Engineer: The target is the bacterial protein YajA: MIDKPTPEQVKNARVKAGFTQQQAADRFGFTLSAWQAKETTGKTSRGLAAGTYEMLLLLADEHPEYKLTKRN

The starting nanobody, numbered sequentially like the target, is: QVQLVESGGALVQPGGSLRLSCAASGFSSGIDKMRWYRQAPGKEREWVAAIRFEDNPKTYEDSVKGRFTISRDDARNTVYLQMNSLKPEDTAVYYCAARPGGPYVITWGGGGGQHWGQGTQVTVSS

In silico complex, binder last:
Amino acid sequence: MIDKPTPEQVKNARVKAGFTQQQAADRFGFTLSAWQAKETTGKTSRGLAAGTYEMLLLLADEHPEYKLTKRN
Amino acid sequence: QVQLVESGGALVQPGGSLRLSCAASGFSSGIDKMRWYRQAPGKEREWVAAIRFEDNPKTYEDSVKGRFTISRDDARNTVYLQMNSLKPEDTAVYYCAARPGGPYVITWGGGGGQHWGQGTQVTVSS
């Protein structure tokens, strides 16, 4: 079970996946500002949904239970 | 058949520079991303830098930002790590890793779907 991430956890997963903030926003269907709010603490912070974080962890090759395997 | 081979590791003085190479072969579906990791004696392997192959965006671990640059030679399927302003703390075996291109399925087993090279030793010492 993957809990809702902190902003620091979101940033760490994004950078390990090799995405800029714009690329992560595009990949998951957010505006850049909406994505940046997922990585910011304080008044403008908006949490990233746990399911989206799970997919980000898979793309970062950091998921504790699952991995992406080439289909065939 | 898939193979990653690192090269370029050496002994250098503090403040010096090195360029590591990682040559990839056997990736029939291409490569999604490559990453550099390092492992110092007695420590866990840690992530250093990543490059995604689609548009070559680059990301770095905070302690190496401004000193290390990851880059790619599109024609040769080779990734480089330019290391400047080297410190004794950068001493480690450096590994490259690559996840092949998709499409993917999700399977059991954490730790990612990456292939790993055997490593190259970098030593920063006076």

Analyst: Every structure and every effect of a substitution here is computed, not measured.

Engineer: The first step puts proline in place of the binder's Trp108, which rests against target Tyr66 from CDR3. Does that favour binding or disfavour it?

Analyst: It is predicted to favour it, so Pro108 is carried forward. Proline only grazes target Glu65, Tyr66 and Lys67, so added contact doesn't explain the gain. Its ring may steady the loop.

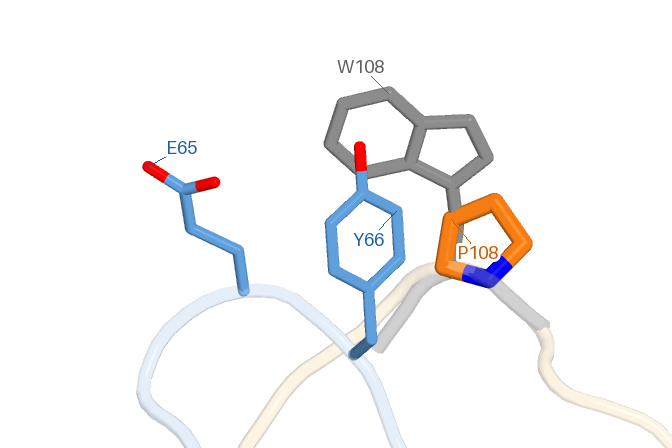
Proline (orange) in place of Trp108 (gray), with target Glu65 and Tyr66 (blue). These views use one predicted model apiece and draw its polar contacts as dashes; the text follows the consensus of the predictions, so the two can differ.

Engineer: Arg99 in CDR3 forms a salt bridge with target Asp61 and touches Leu68. Does tyrosine in its place push affinity up or down?

Analyst: Down, in the prediction, so arginine stays. Tyrosine touches both residues and hydrogen-bonds to the Leu68 backbone, but binder positions 99 and 35 both lose their salt bridges to Asp61. That acidic spot probably needs a positive partner.

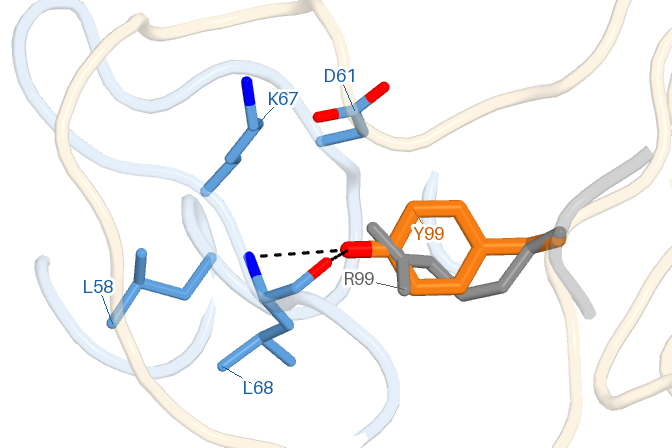
Tyrosine in place of Arg99, with target Leu58, Asp61, Lys67 and Leu68.

Engineer: Ser29 in CDR1 lies against target Lys70. Could threonine in its place give a tighter hold?

Analyst: No, the modelled hold stays similar, and serine remains. Threonine meets the same lysine, its extra methyl apparently adding little.

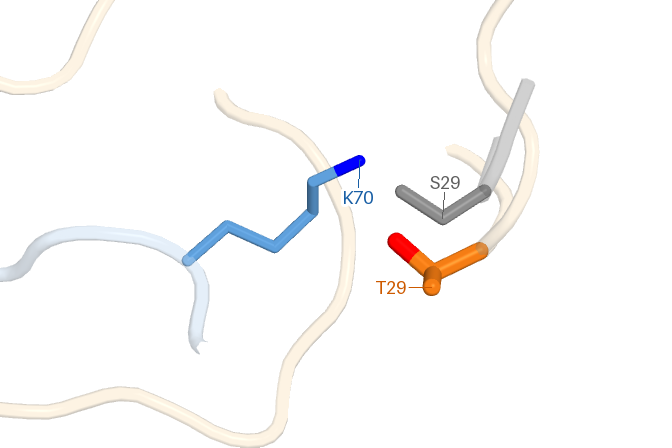
Threonine in place of Ser29, with target Lys70.

Engineer: Arg52 in CDR2 sits against target Gly18 and Phe19. Does a version with isoleucine in its place beat the best design so far?

Analyst: No, they're predicted to be on par, so Arg52 stays. Isoleucine covers the same residues, suggesting that this contact doesn't depend on charge.

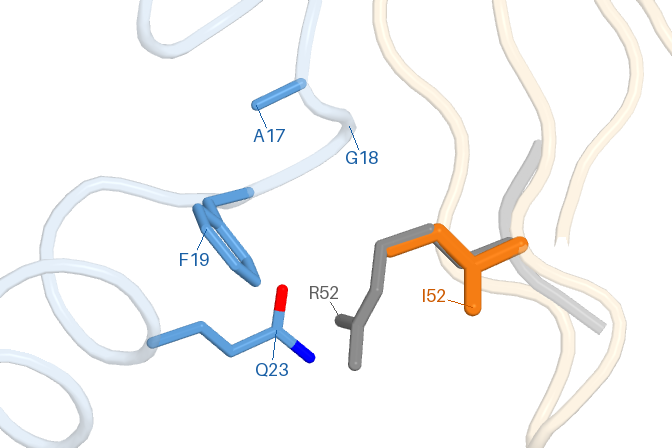
Isoleucine in place of Arg52, with target Ala17, Gly18, Phe19 and Gln23.

Engineer: In CDR3, Tyr104 contacts target Leu68 and Thr69, and Gln114 contacts target Asp61. Is glutamine in place of Tyr104, with asparagine in place of Gln114, expected to enhance or reduce affinity?

Analyst: It's expected to reduce it, and neither is kept. Gln104 retains both neighbours, but Asn114 hardly reaches Asp61, and binder Arg99 sits less closely against it. Losing the aromatic ring or shortening residue 114 could each be responsible.

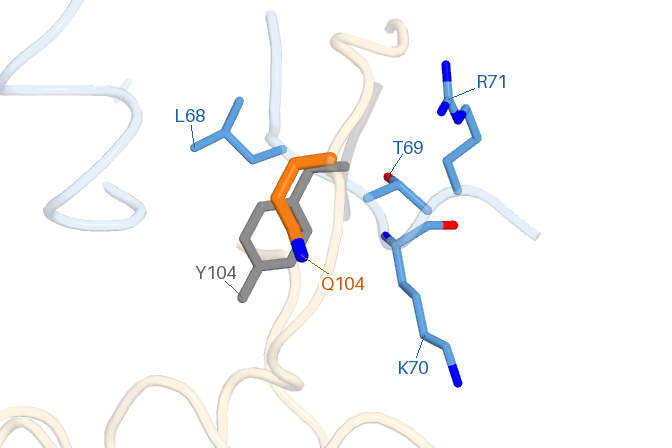
Glutamine in place of Tyr104, with target Leu68, Thr69, Lys70 and Arg71.

Engineer: Gly110 in CDR3 skims target residues His63 to Tyr66. How's binding affected by alanine in its place?

Analyst: It isn't, really, in the prediction, so glycine stays. Alanine settles against target Pro64. Binder Gly113 gains a hydrogen bond to target Asp61 while binder Gly111 loses one to target His63, perhaps an even trade.

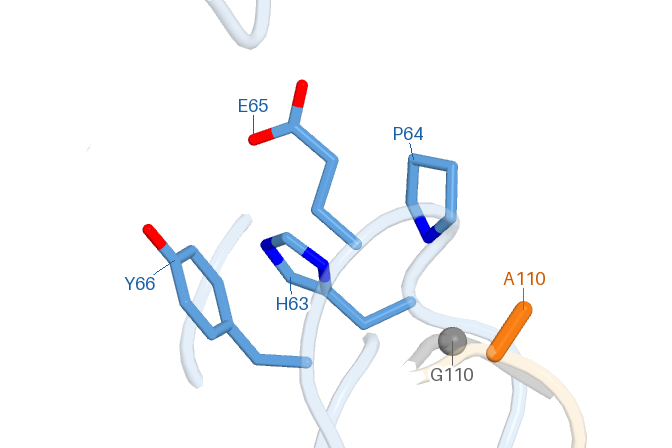
Alanine in place of Gly110, with target His63, Pro64, Glu65 and Tyr66.

Engineer: Thr107 in CDR3 pairs backbones with target Lys67 and hydrogen-bonds to Thr69, while binder Pro108 makes only glancing contact. Does serine in place of Thr107, with tryptophan in place of Pro108, favour binding or disfavour it?

Analyst: The pair is predicted to disfavour it and is dropped. Serine keeps both hydrogen bonds but leans on Lys67 instead of Thr69, and tryptophan returns to target Tyr66. Undoing the first step probably explains at least part of the loss; serine's share is unknown.

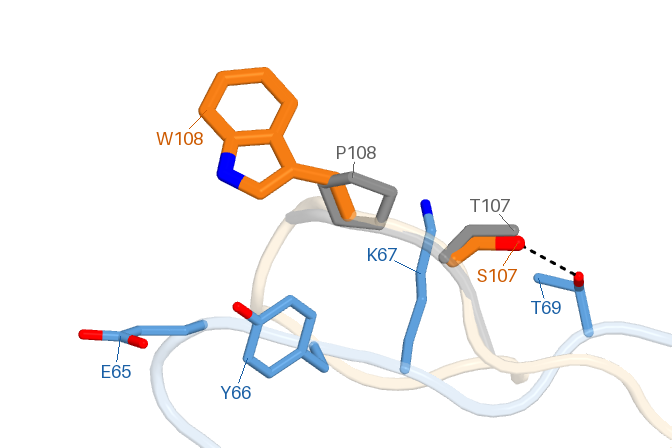
Serine in place of Thr107 and tryptophan in place of Pro108, with target Glu65, Tyr66, Lys67 and Thr69.

Engineer: Gly113 in CDR3 brushes target Asp61, Lys67 and Leu68. Could lysine in its place tighten the hold?

Analyst: No, the computed hold stays similar, and glycine remains. Lysine scarcely meets Asp61 or Leu68 and forms no salt bridge, so its charge seems unused.

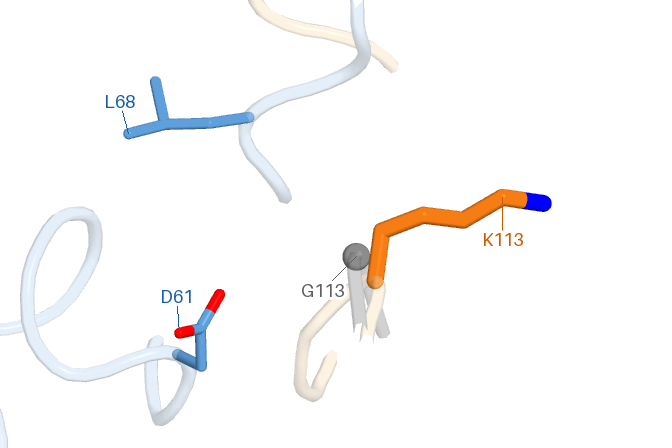
Lysine in place of Gly113, with target Asp61 and Leu68.

Engineer: Ala50 in CDR2 grazes target Val15, Lys16 and Gly18, and binder Tyr104 lies on target Leu68 and Thr69. Does leucine in place of Ala50, with isoleucine in place of Tyr104, make a better binder?

Analyst: No, it's predicted to be poorer, so neither stays. Leucine reaches Gly18 and isoleucine keeps tyrosine's neighbours. However, binder Pro57 leaves target Gln23, binder Asp62 loses its salt bridge to target Lys11, and binder Arg99 eases off target Asp61. Either substitution might shift how the nanobody sits.

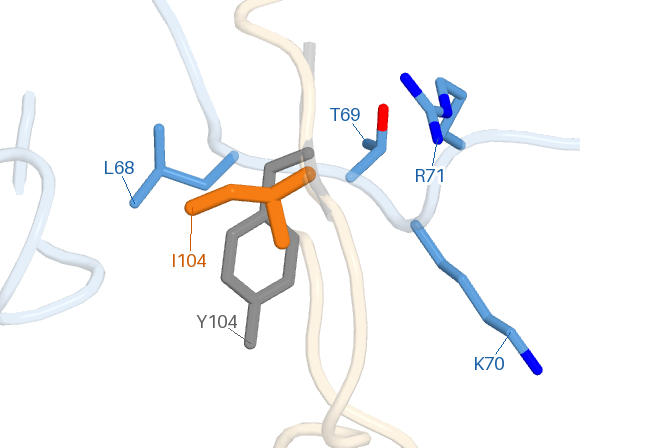
Isoleucine in place of Tyr104, with target Leu68, Thr69, Lys70 and Arg71.

Engineer: Does tyrosine in place of Thr107, which bonds to target Lys67 and Thr69, push affinity up or down?

Analyst: Predicted affinity goes down, so threonine stays. Tyrosine keeps the backbone pairing and lies against Lys67, but gives up both the hydrogen bond and the packing with Thr69. Its hydroxyl probably sits too far out.

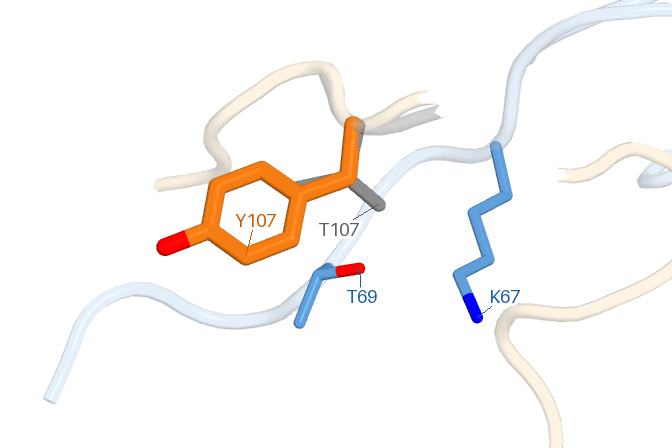
Tyrosine in place of Thr107, with target Lys67 and Thr69.

Engineer: Arg35 in CDR1 hydrogen-bonds to the target backbone at Lys16, Leu59 and Ala60, and forms a salt bridge with Asp61. Could serine in its place give a tighter hold?

Analyst: Yes, a far tighter predicted hold, and Ser35 joins the best design so far. Serine has no lasting contact with the target, but binder Lys33 gains bonds to the Lys16 and Ala60 backbones, and binder Arg52 gains one to the backbone of target Ala17. Arginine may have been crowding Lys33 with its bulk and like charge.

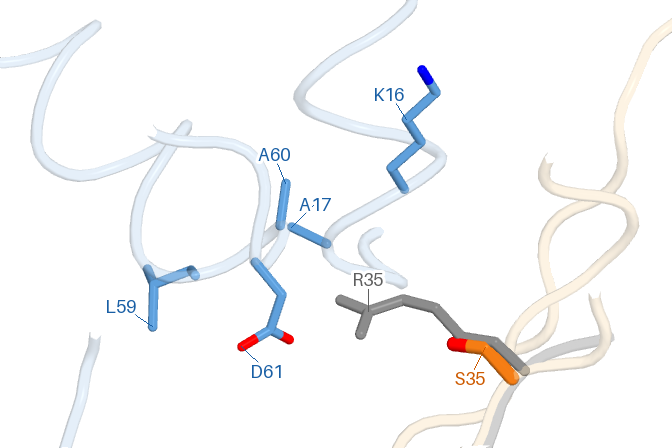
Serine in place of Arg35, with target Lys16, Ala17, Leu59, Ala60 and Asp61.

Engineer: Pro57 in CDR2 rests on target Gln23, and Gly101 in CDR3 skims target Lys70. Is the version with threonine in place of Pro57 and glutamine in place of Gly101 a better binder?

Analyst: Yes, it's predicted to be better, and both are carried forward. Thr57 and binder Asp55 now hydrogen-bond to Gln23, while Gln101 still hardly reaches Lys70. The new bonds are a plausible cause, though the substitutions aren't separated.

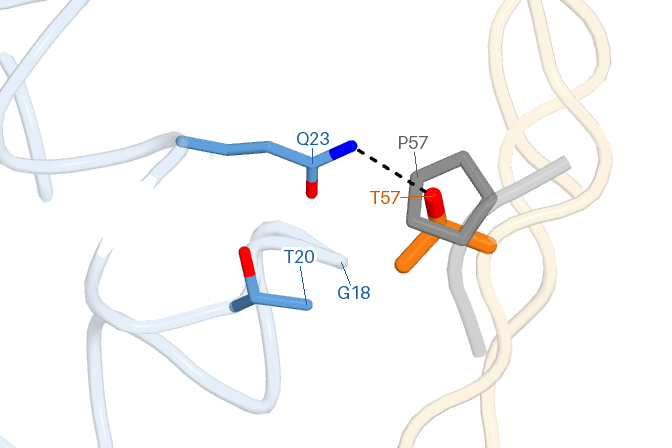
Threonine in place of Pro57, with target Gly18, Thr20 and Gln23.

Engineer: Is arginine in place of Ser35, which has no stable target partner, expected to enhance or reduce affinity?

Analyst: It's expected to reduce it, so serine stays. Arginine regains bonds to target Lys16, Leu59 and Asp61, while binder Lys33 loses its Lys16 bond and Asp61 salt bridge, though it gains a bond to target Ala17. The two side chains seem to compete for one site.

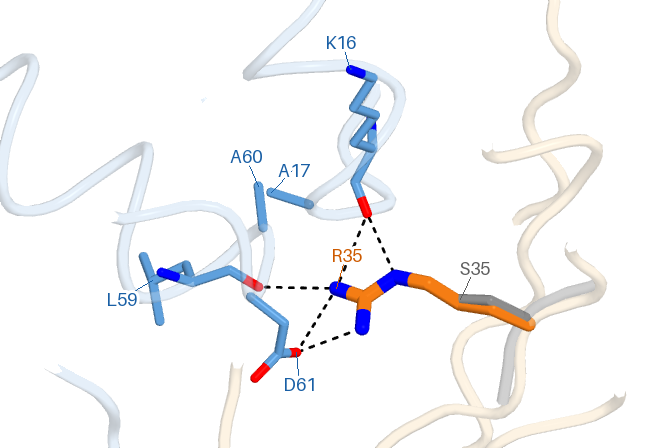
Arginine in place of Ser35, with target Lys16, Ala17, Leu59, Ala60 and Asp61.

Engineer: How's binding affected by asparagine in place of Thr57, which touches and hydrogen-bonds to target Gln23?

Analyst: Negatively, by prediction, and threonine remains. Asparagine leaves Gln23 and bonds to the backbone of target Gly18, which suggests that Gln23 is the more useful partner.

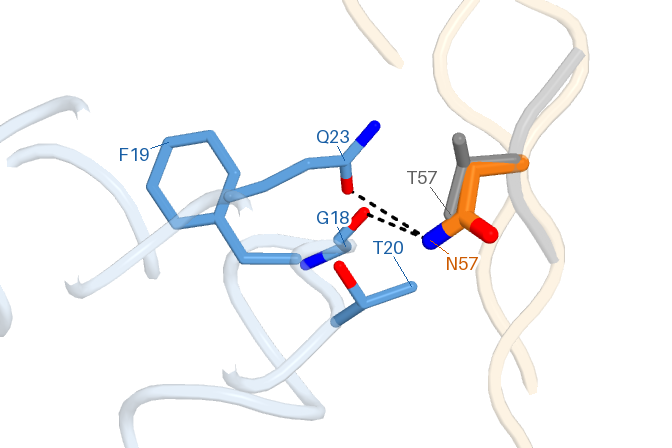
Asparagine in place of Thr57, with target Gly18, Phe19, Thr20 and Gln23.

Engineer: Binder Arg52 lies on target Gly18 and Phe19, near the like charge of Arg27, and binder Tyr104 meets target Leu68 and Thr69. Does histidine in place of Arg52, with isoleucine in place of Tyr104, favour binding or disfavour it?

Analyst: The pair is predicted to disfavour it strongly and is dropped. The nanobody can't be placed reliably on the target, so there are no contacts to explain the loss or divide the blame.

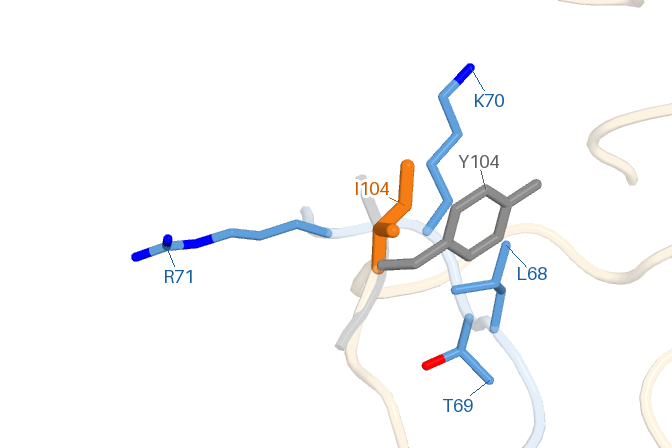
Isoleucine in place of Tyr104, with target Leu68, Thr69, Lys70 and Arg71.

Engineer: Gly112 in CDR3 only brushes target Asp61 and Lys67. Could asparagine in its place tighten the hold?

Analyst: No, the modelled hold stays similar, so glycine is kept. Asparagine touches them just as lightly, apparently finding no partner for its amide.

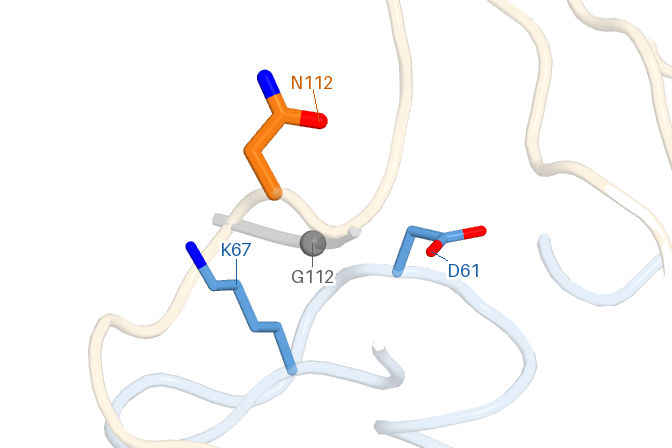
Asparagine in place of Gly112, with target Asp61 and Lys67.

Engineer: Val105 in CDR3 pairs backbones with target Thr69 and lies against Thr69 and Arg71. Does serine in its place beat the best design so far?

Analyst: No, they're on par in the prediction, and valine stays. Serine loses the packing but keeps the backbone bond, which may be what matters here.

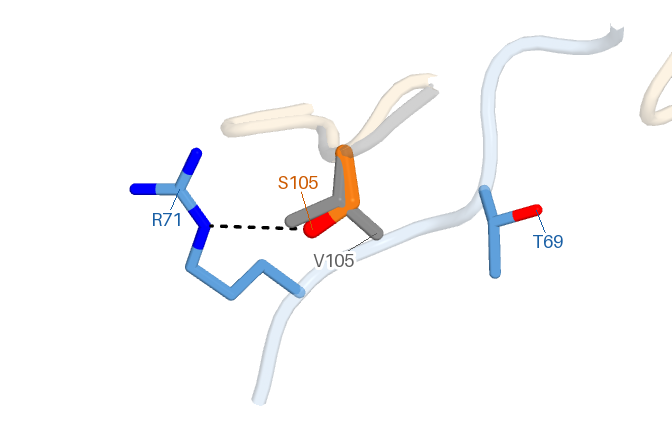
Serine in place of Val105, with target Thr69 and Arg71.

Engineer: Which design ranks highest overall?

Analyst: The one with Ser35, Thr57, Gln101 and Pro108. It has a confidently modelled interface and is predicted to bind far better than the start: QVQLVESGGALVQPGGSLRLSCAASGFSSGIDKMSWYRQAPGKEREWVAAIRFEDNTKTYEDSVKGRFTISRDDARNTVYLQMNSLKPEDTAVYYCAARPQGPYVITPGGGGGQHWGQGTQVTVSS

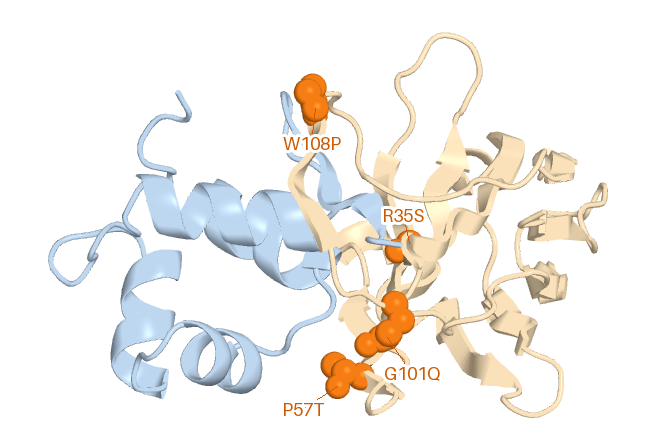
The whole final complex, with the target pale blue, the binder pale orange and the side chains that differ from the start as orange spheres.

Engineer: What does this target want from a binder?

Analyst: The predictions favour positive side chains at binder positions 33 and 99, facing target Asp61 and the nearby backbone. They prefer a small serine at 35 to another arginine, even though arginine makes more contacts of its own.

They also favour a CDR3 whose backbone pairs with the target from Glu65 to Arg71. Binder Thr107 supplies a short hydroxyl for target Thr69, and proline outranks tryptophan at 108. Binder Tyr104 looks worth keeping, although it is only ever replaced alongside another substitution. Binder Ile106 lies against target Leu58 and Tyr66, and binder Trp47 against target Val15 and Lys16, but neither is varied.

In CDR2, they favour threonine at 57 for target Gln23, while 52 accepts arginine or isoleucine. The substitutions at binder positions 29, 105, 110, 112 and 113 change little. The predictions argue against tyrosine at 99 or 107, asparagine at 57, and especially histidine at 52 combined with isoleucine at 104.